# Designing a minibinder against CsgC

The target was the curli assembly protein CsgC from Alcaligenaceae. The site lay along an exposed β-strand and a neighbouring stretch of strand and loop. The structures and binding effects described here, however plausible, were computed rather than measured.

Target sequence: MNANVNLQVWLETVPDTHPSVVVPYVRSETDGVIQYQLKVSKRGFSGVSNLGQSGDVRVQAGQPAALSRFSLNIGKNDECTIELVLFNSQHPADTYHFDCPR

Starting binder, 70 residues: MEDLEERLRDAEFDIYQDGGGNVRLYLRYEGRPYLLEEWNEPPDPDEPSFNDEELQEKAKRRFAERYLNQ

Co-folded model of the target and the binder:
């Protein structure tokens, strides 16, 4: 497998949850601690809302690690995006963008 | 009398939680952020951290009580 040194990042949803529970994951090629900043932005009829979470996640090489766990109530016409910034003291910030799962 | 929801239609709602569990609830009204509530709620790996609709309603009510009834 020819992966770059970068992180693999993705979202999963928990089945049978209402509203949907979302879990962002990271997988690293190396052991360590990764700092993260998560921002969920939602815009709809009720206005604009932002959910922010930050913290550290300990990673083991090759093992998925969950960053956080949150639920979103997203209406049919809502715009909703997720921004995730991953970094540490030795590595520049990497930014990832996702549409919110529905 | 005036609908609170109508007066706050353009307000923005922000919630932040850090890794230590400190949660801060803001409402941004007319471009200015107002800190409405701060508490500690350690993350629960088995439960979702936030229900954004409940917190938005709470924020709007708290803001109206403190800043719109003066």
């Amino acid at each position: 497998m020819n992966a770059n040194v970068n992180l693999q990042v993705w979202l999963e949803t928990v089945p049978d949850t209402h509203p949907s529970v979302v879990v962002p994951y990271v997988r690293s090629e190396t052991d360590g601690v990764i700092q993260y900043q998560l921002k969920v932005s939602k815009r709809g009829f009720s206005g604009v809302s932002n959910l922010g979470q930050s913290g550290d996640v300990r990673v083991q090489a090759g093992q998925p690690a969950a960053l956080s766990r949150f639920s979103l109530n997203i209406g049919k016409n809502d715009e909703c995006t997720i921004e995730l910034v991953l970094f540490n003291s030795q590595h520049p910030a990497d930014t990832y963008h996702f549409d919110c799962p529905r | 009398m005036e609908d609170l929801e109508e007066r706050l239609r353009d307000a923005e709602f922000d919630i932040y939680q850090d890794g230590g569990g400190n949660v801060r609830l803001y409402l941004r009204y007319e471009g200015r952020p107002y800190l409405l509530e701060e508490w500690n709620e350690p993350p629960d790996p088995d439960e979702p951290s936030f229900n954004d609709e409940e917190l938005q309603e709470k924020a709007k009510r708290r803001f109206a009580e403190r800043y719109l009834n003066q």

The binder's first strand, from E12 to Q17, ran beside target residues V48 to S54, joined to them by backbone hydrogen bonds. A binder loop containing P48, S49 and F50 lay across target V21, L51, Q53 and R69 to S71. In the binder's second helix, D52 formed a salt bridge with target K42, and E53 hydrogen-bonded to target N73.

At each step, a script made one or more changes to the incumbent, the best design so far.

## The paired strand and its flanking residues

Step 1 introduced R9Y+I15T+D18P, and predicted affinity stayed about the same, so the starting design remained the incumbent. Binder T15 kept the backbone hydrogen bonds to target N50 and G52 but lost the isoleucine's contact with target L51. Binder positions 9 and 18 only grazed the target before and after. This suggested that the backbone at position 15 mattered more than its side chain.

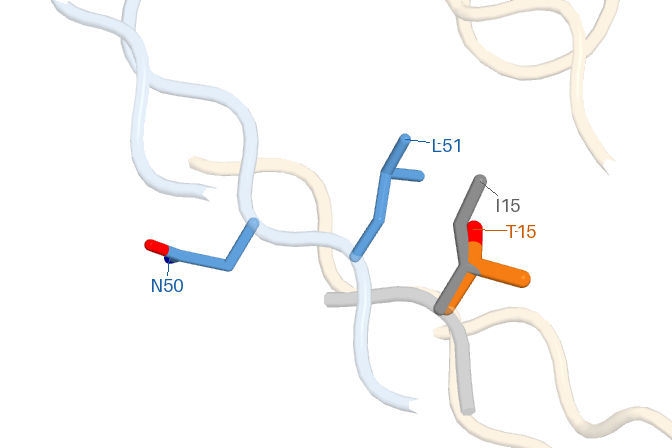
I15T beside target N50 and L51, with the old side chain gray, the new one orange and target residues blue. Throughout, dashed lines are the polar contacts of just the one model drawn; the text counts only contacts that most of the models share.

With A11V+D14P+E47V in step 2, predicted affinity was far lower, and the changes were dropped. Binder D14 had hydrogen-bonded to target N50, while A11 and E47 had only brushed target V48 and R69. The variant could not be placed reliably on the target. Proline lacks a backbone NH and fits poorly within a strand, making D14P the natural suspect, though it was not tested alone.

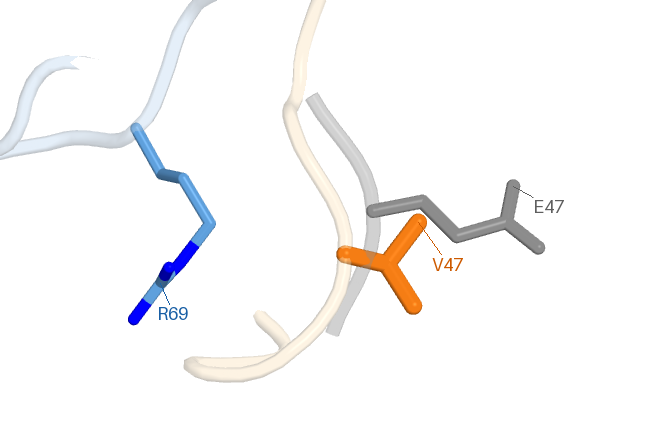
E47V near target R69.

Step 3, Y16H+E47T+E53S, left predicted affinity essentially level and was not kept. In the binder's strand, H16 rested on target G52 as the tyrosine had; glycine leaves room for a ring to lie over the backbone. Binder T47 lost a faint contact with target R69, and S53 gave up the hydrogen bond to target N73. Binder Q56 gained one to the backbone of target S46, possibly in compensation.

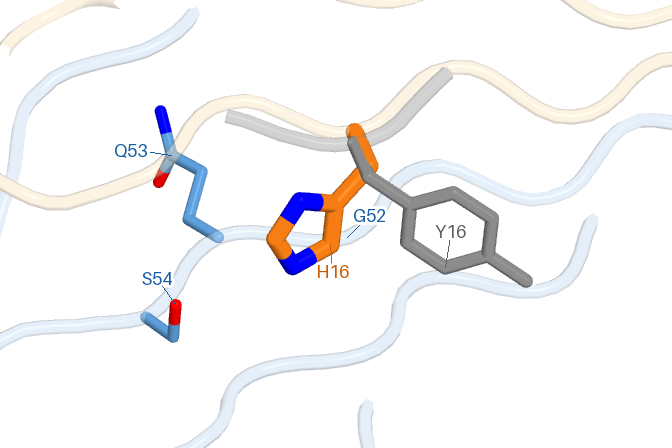
Y16H with target G52, Q53 and S54.

Step 4 made the single change D18L, and predicted affinity was lower. Binder D18, at the end of the strand, had only skimmed target S54, yet the leucine variant had no dependable bound arrangement and was discarded. The contacts did not explain this. Proline had been tolerated here in step 1, so the negative charge did not seem essential.

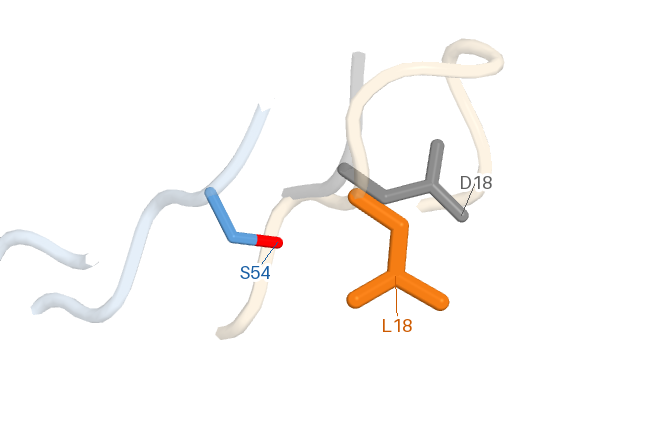
D18L near target S54.

E47K, in step 5, made no real difference to predicted affinity, and the incumbent stood. Both glutamate and lysine at this binder loop position made only glancing contact with target R69. Indifference to a charge reversal near an arginine suggested that the pair contributed little.

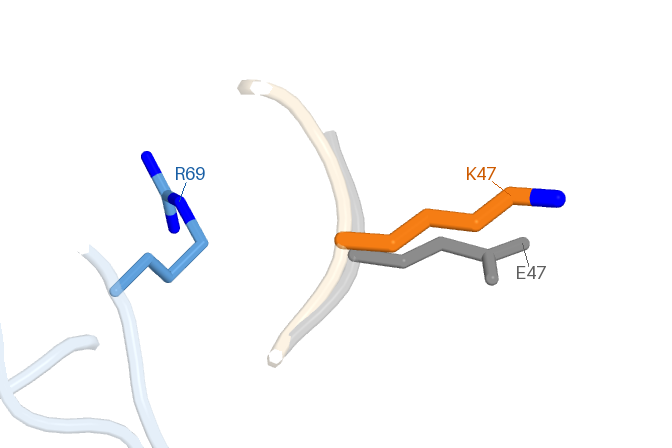
E47K near target R69.

Step 6 tried E12D, which gave lower predicted affinity and was set aside. Binder E12, at the start of the strand, had leaned on target V48, and the variant's placement was uncertain. Aspartate keeps the charge but has one less methylene to offer a valine, and it is less comfortable in strands. Either could have weakened this end of the pairing.

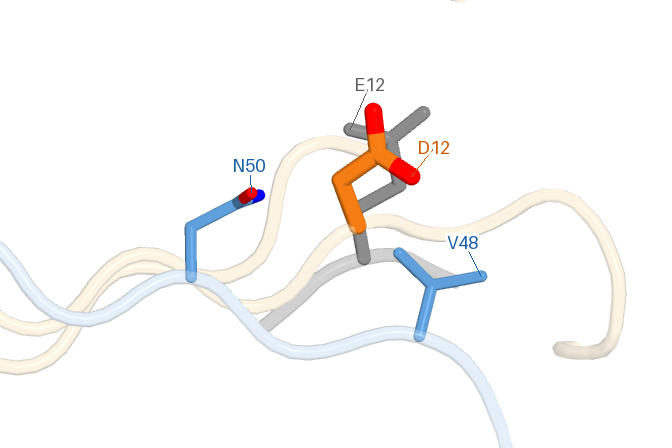
E12D with target V48 and N50.

## The loop, the second helix and the strand beside them

In step 7, E12D+F50M+D52E left predicted affinity about where it had been, and the incumbent was retained. This time binder D12 lay against target V48 and hydrogen-bonded to its backbone. Binder M50 covered target L51 and Q53, as the phenylalanine had. Binder E52 kept the salt bridge to target K42 and added hydrogen bonds to target S49 and the backbones of S71 and N73. Since E12D alone had been unfavorable, its partners apparently offset it, perhaps through glutamate's longer reach.

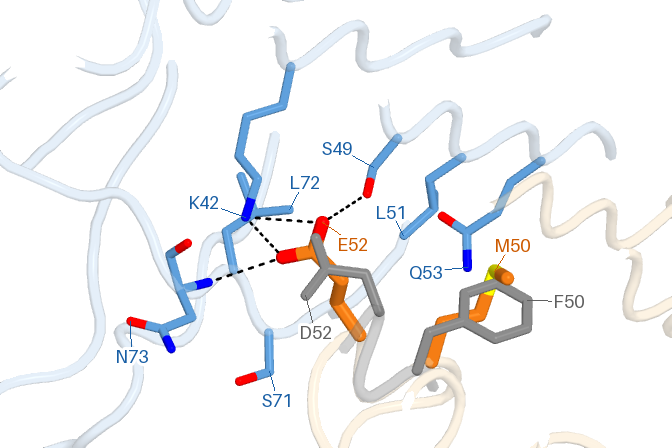
F50M+D52E among target K42, S49, L51, Q53, S71, L72 and N73.

Step 8 combined I15L+F50Y+D52P, with little change in predicted affinity, and was not carried forward. Binder L15 preserved the isoleucine's contacts, while Y50 stayed on target L51 but left Q53. At the start of the binder's helix, P52 traded the salt bridge for contact with target L72. Binder E53 then paired with target K42 instead, hinting that a neighbouring acid could take over that role. Binder P48 and Q56 also picked up contacts with target R69 and S46, respectively.

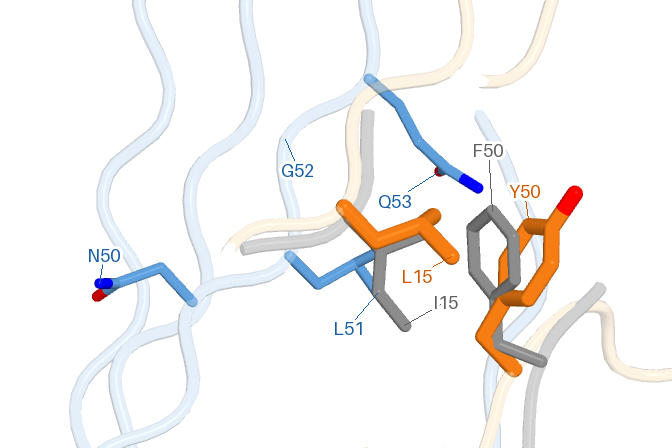
F50Y+I15L with target N50, L51, G52 and Q53.

For step 9, A11G+I15F+Q56L, predicted affinity was much the same, leaving the incumbent in place. Binder G11 remained marginal, and F15 made the same contacts as isoleucine, so extra bulk brought no evident benefit. Binder L56 settled against target S46, which the glutamine had only brushed. Elsewhere, binder E12 and D52 gained hydrogen bonds to target N50 and S71, while binder E53 lost its bond to target N73.

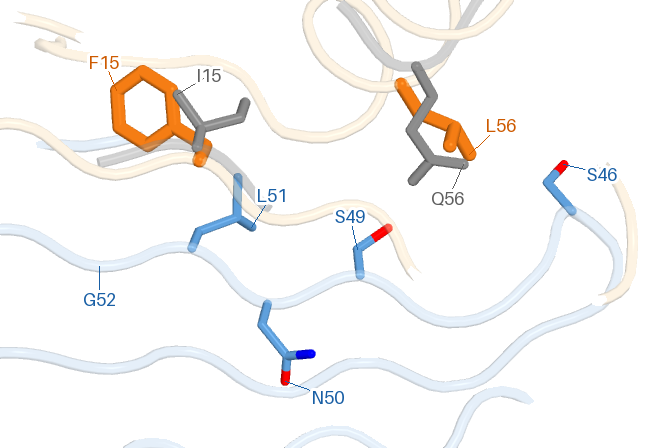
I15F+Q56L with target S46 and S49 to G52.

Q17F+F50D+E53K followed in step 10, and predicted affinity was much lower. No convincing complex emerged, and the variant was rejected. The changes removed binder Q17's hydrogen-bonding side chain beside target Q53, replaced the ring covering target L51 with a charge, and reversed the charge of the residue bonded to target N73. Aspartate suits a leucine surface poorly, and lysine might have repelled target K42, but these effects could not be separated.

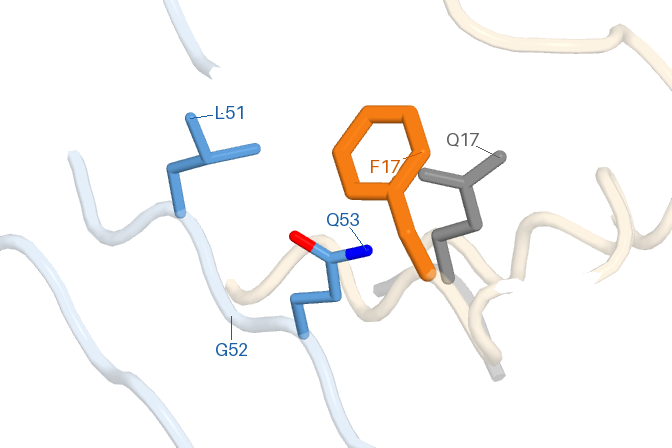
Q17F with target L51, G52 and Q53.

Step 11 made the single change I15A. Predicted affinity was higher, and this variant became the incumbent. Binder A15 kept the backbone hydrogen bonds to target N50 and G52 while giving up contact with target L51. In the new model, binder D52 also lay against target L51 and L72 and bonded to the backbones of S71 and N73. A methyl group may have let the helix settle closer than threonine, leucine or phenylalanine did, although the contacts did not establish that.

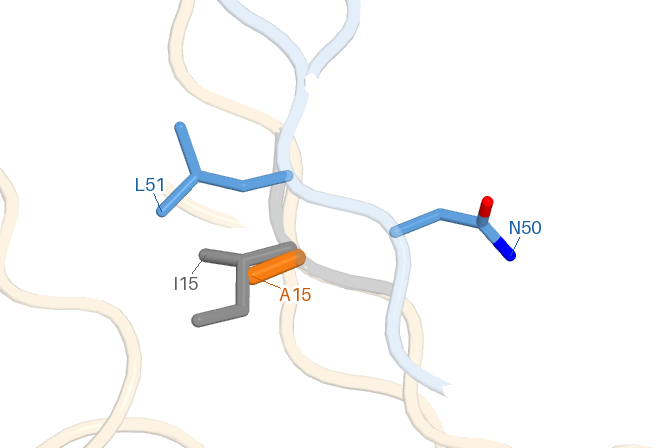
I15A beside target N50 and L51.

Step 12 added F50Y+E53K+L55F, and predicted affinity was far lower, so only I15A remained. Binder F50 had covered target L51 and Q53, binder E53 had bonded to target N73, and binder L55 had lightly touched target L51. The variant's position on the target was unresolved. Tyrosine at 50 had been tolerated in step 8, whereas E53K also appeared in step 10. That cast suspicion on the lysine, though crowding by F55 was also possible.

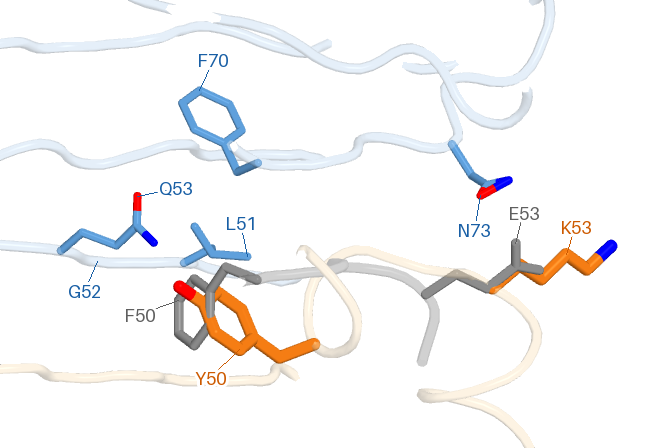
F50Y+E53K, laid onto the earlier design's pose, with target L51, G52, Q53, F70 and N73.

## Along the strand and out to the helices

With D14W+Y16T+Q17Y in step 13, predicted affinity hardly moved, and the incumbent stayed. Binder W14 exchanged the hydrogen bond to target N50 for packing against N50 and K39. Binder T16 largely lost contact with target G52, while Y17 lay against target Q53 in place of the glutamine's hydrogen bond and kept its backbone pairing. Binder F50 and N51 gained contacts with target F70 and N73. The strand seemed to accept quite different side chains as long as its backbone stayed paired.

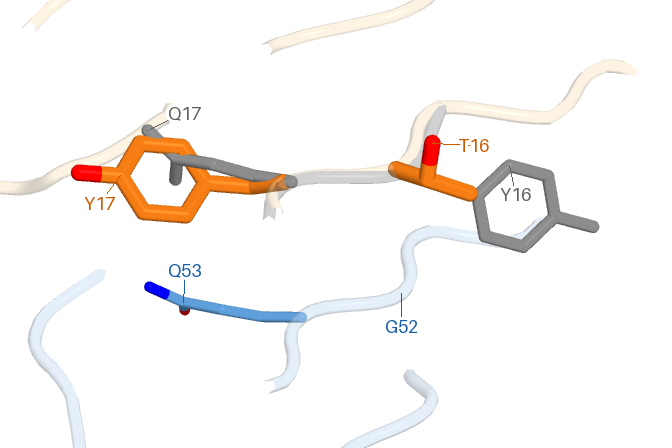
Q17Y+Y16T with target G52 and Q53.

Step 14 brought E47Q+L55I+K60R and a lower predicted affinity; the changes were not retained. Binder Q47 stayed at the fringe of target R69, and I55 lost the leucine's slight contact with target L51. Binder R60 gained a hydrogen bond to the backbone of target S46, which the lysine had merely approached. These small shifts did not explain the decline, although β-branched isoleucine suits a helix less well than leucine.

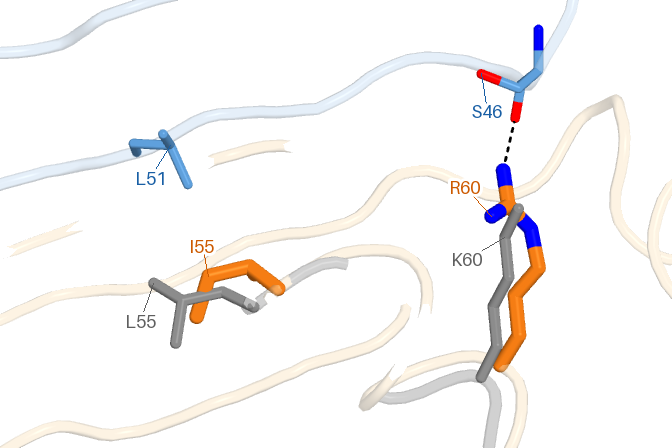
K60R+L55I with target S46 and L51.

Under R9H+A11M+E12S, in step 15, predicted affinity was lower, and the incumbent held. Binder H9 and M11 lost the weak contacts their predecessors had made with target G47 and V48. Binder S12 still lay against target V48. As with E12D, a shorter side chain may have served this position less well, but the accompanying changes left the cause open.

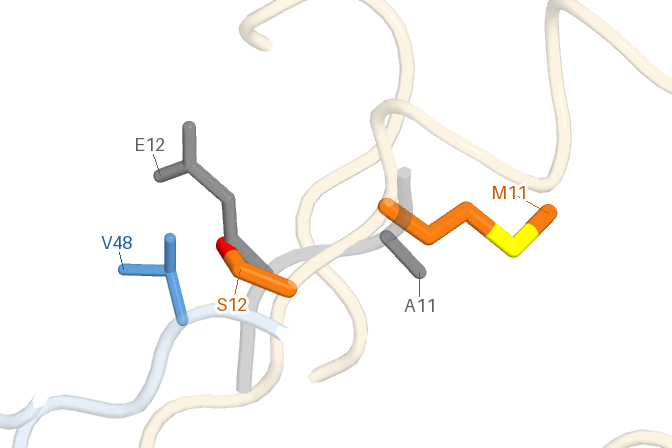
E12S+A11M near target V48.

## The loop and the start of the second helix

Step 16 introduced E6R+P48I+D52E, giving higher predicted affinity and a new incumbent. Binder position 6, in the first helix, made no lasting target contact with either residue. Binder I48 kept the proline's contacts with the hydrophobic target residues V21 and F70 and also reached S71. Binder E52 preserved the salt bridge to target K42 and, as in step 7, hydrogen-bonded to target S49. Binder S49 gained a bond to target S68, while binder E53 lost some packing against target N73. Better hydrophobic coverage and a longer acid were both plausible contributors, but neither was isolated.

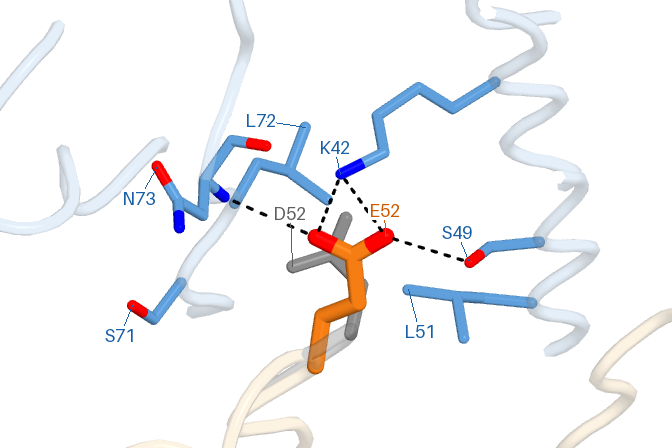
D52E among target K42, S49, L51, S71, L72 and N73.

In step 17, D14T+F50L+Q56K was applied; predicted affinity was higher, and the variant became the incumbent. Binder T14, a residue well suited to strands, rested against target N50 instead of hydrogen-bonding to it. Binder L50 kept the contacts with target L51 and Q53 and the backbone bond to S71, but no longer touched G52. Binder F13 lost contact with target L51. Binder K56, replacing a marginal glutamine, sat near the similarly charged target K42, a possible cost. The contacts did not explain the gain, and no single change could be credited.

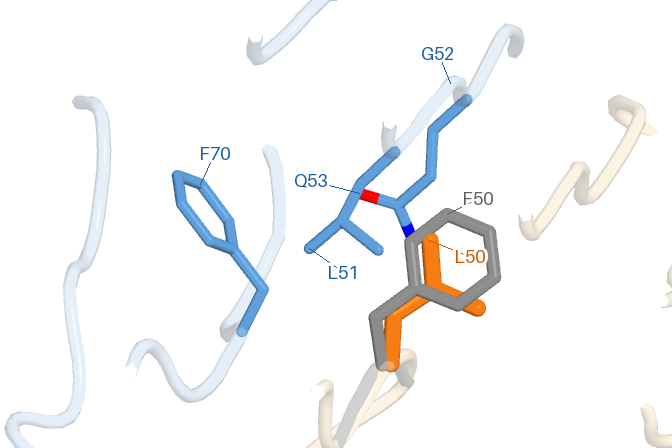
F50L with target L51, G52, Q53 and F70.

## The whole interface

The best design came from step 17 and carried E6R+D14T+A15 in its first helix and strand, with A15 supplied by I15A, together with P48I+F50L+D52E+Q56K in the loop and second helix. Its predicted affinity was far higher than that of the starting design, and its interface was modelled with confidence.

Final sequence: MEDLERRLRDAEFTAYQDGGGNVRLYLRYEGRPYLLEEWNEPPDPDEISLNEEELKEKAKRRFAERYLNQ

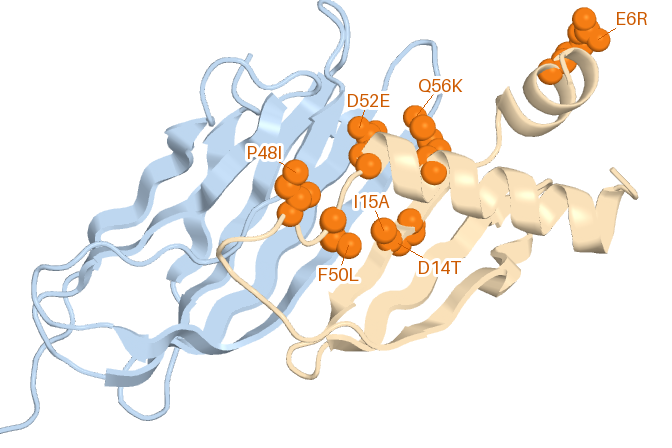
The final complex, with the target pale blue, the binder pale orange and side chains differing from the start as orange spheres.

The predictions favored a binder whose residues 13, 15, 17 and 19 formed backbone hydrogen bonds along target V48 to S54. Alanine was preferred at binder position 15, the one improvement traced to a single change. Glutamate at 12 suited target V48, while positions 14, 16 and 17 accepted varied side chains.

In the binder loop, the predictions favored hydrophobic residues at 48, against target V21 and F70, and at 50, against target L51 and Q53, with isoleucine and leucine in the best design. The loop's backbone bonds to target R69 and S71 accompanied them. An acid near target K42 was a recurring feature, ultimately glutamate at binder position 52, whereas charge at 47 mattered little.

The predictions argued against leucine at binder position 18 and against shortening binder E12 without compensation. Proline at 14, aspartate at 50 and lysine at 53 also looked best avoided, though the evidence against each came only from combined changes.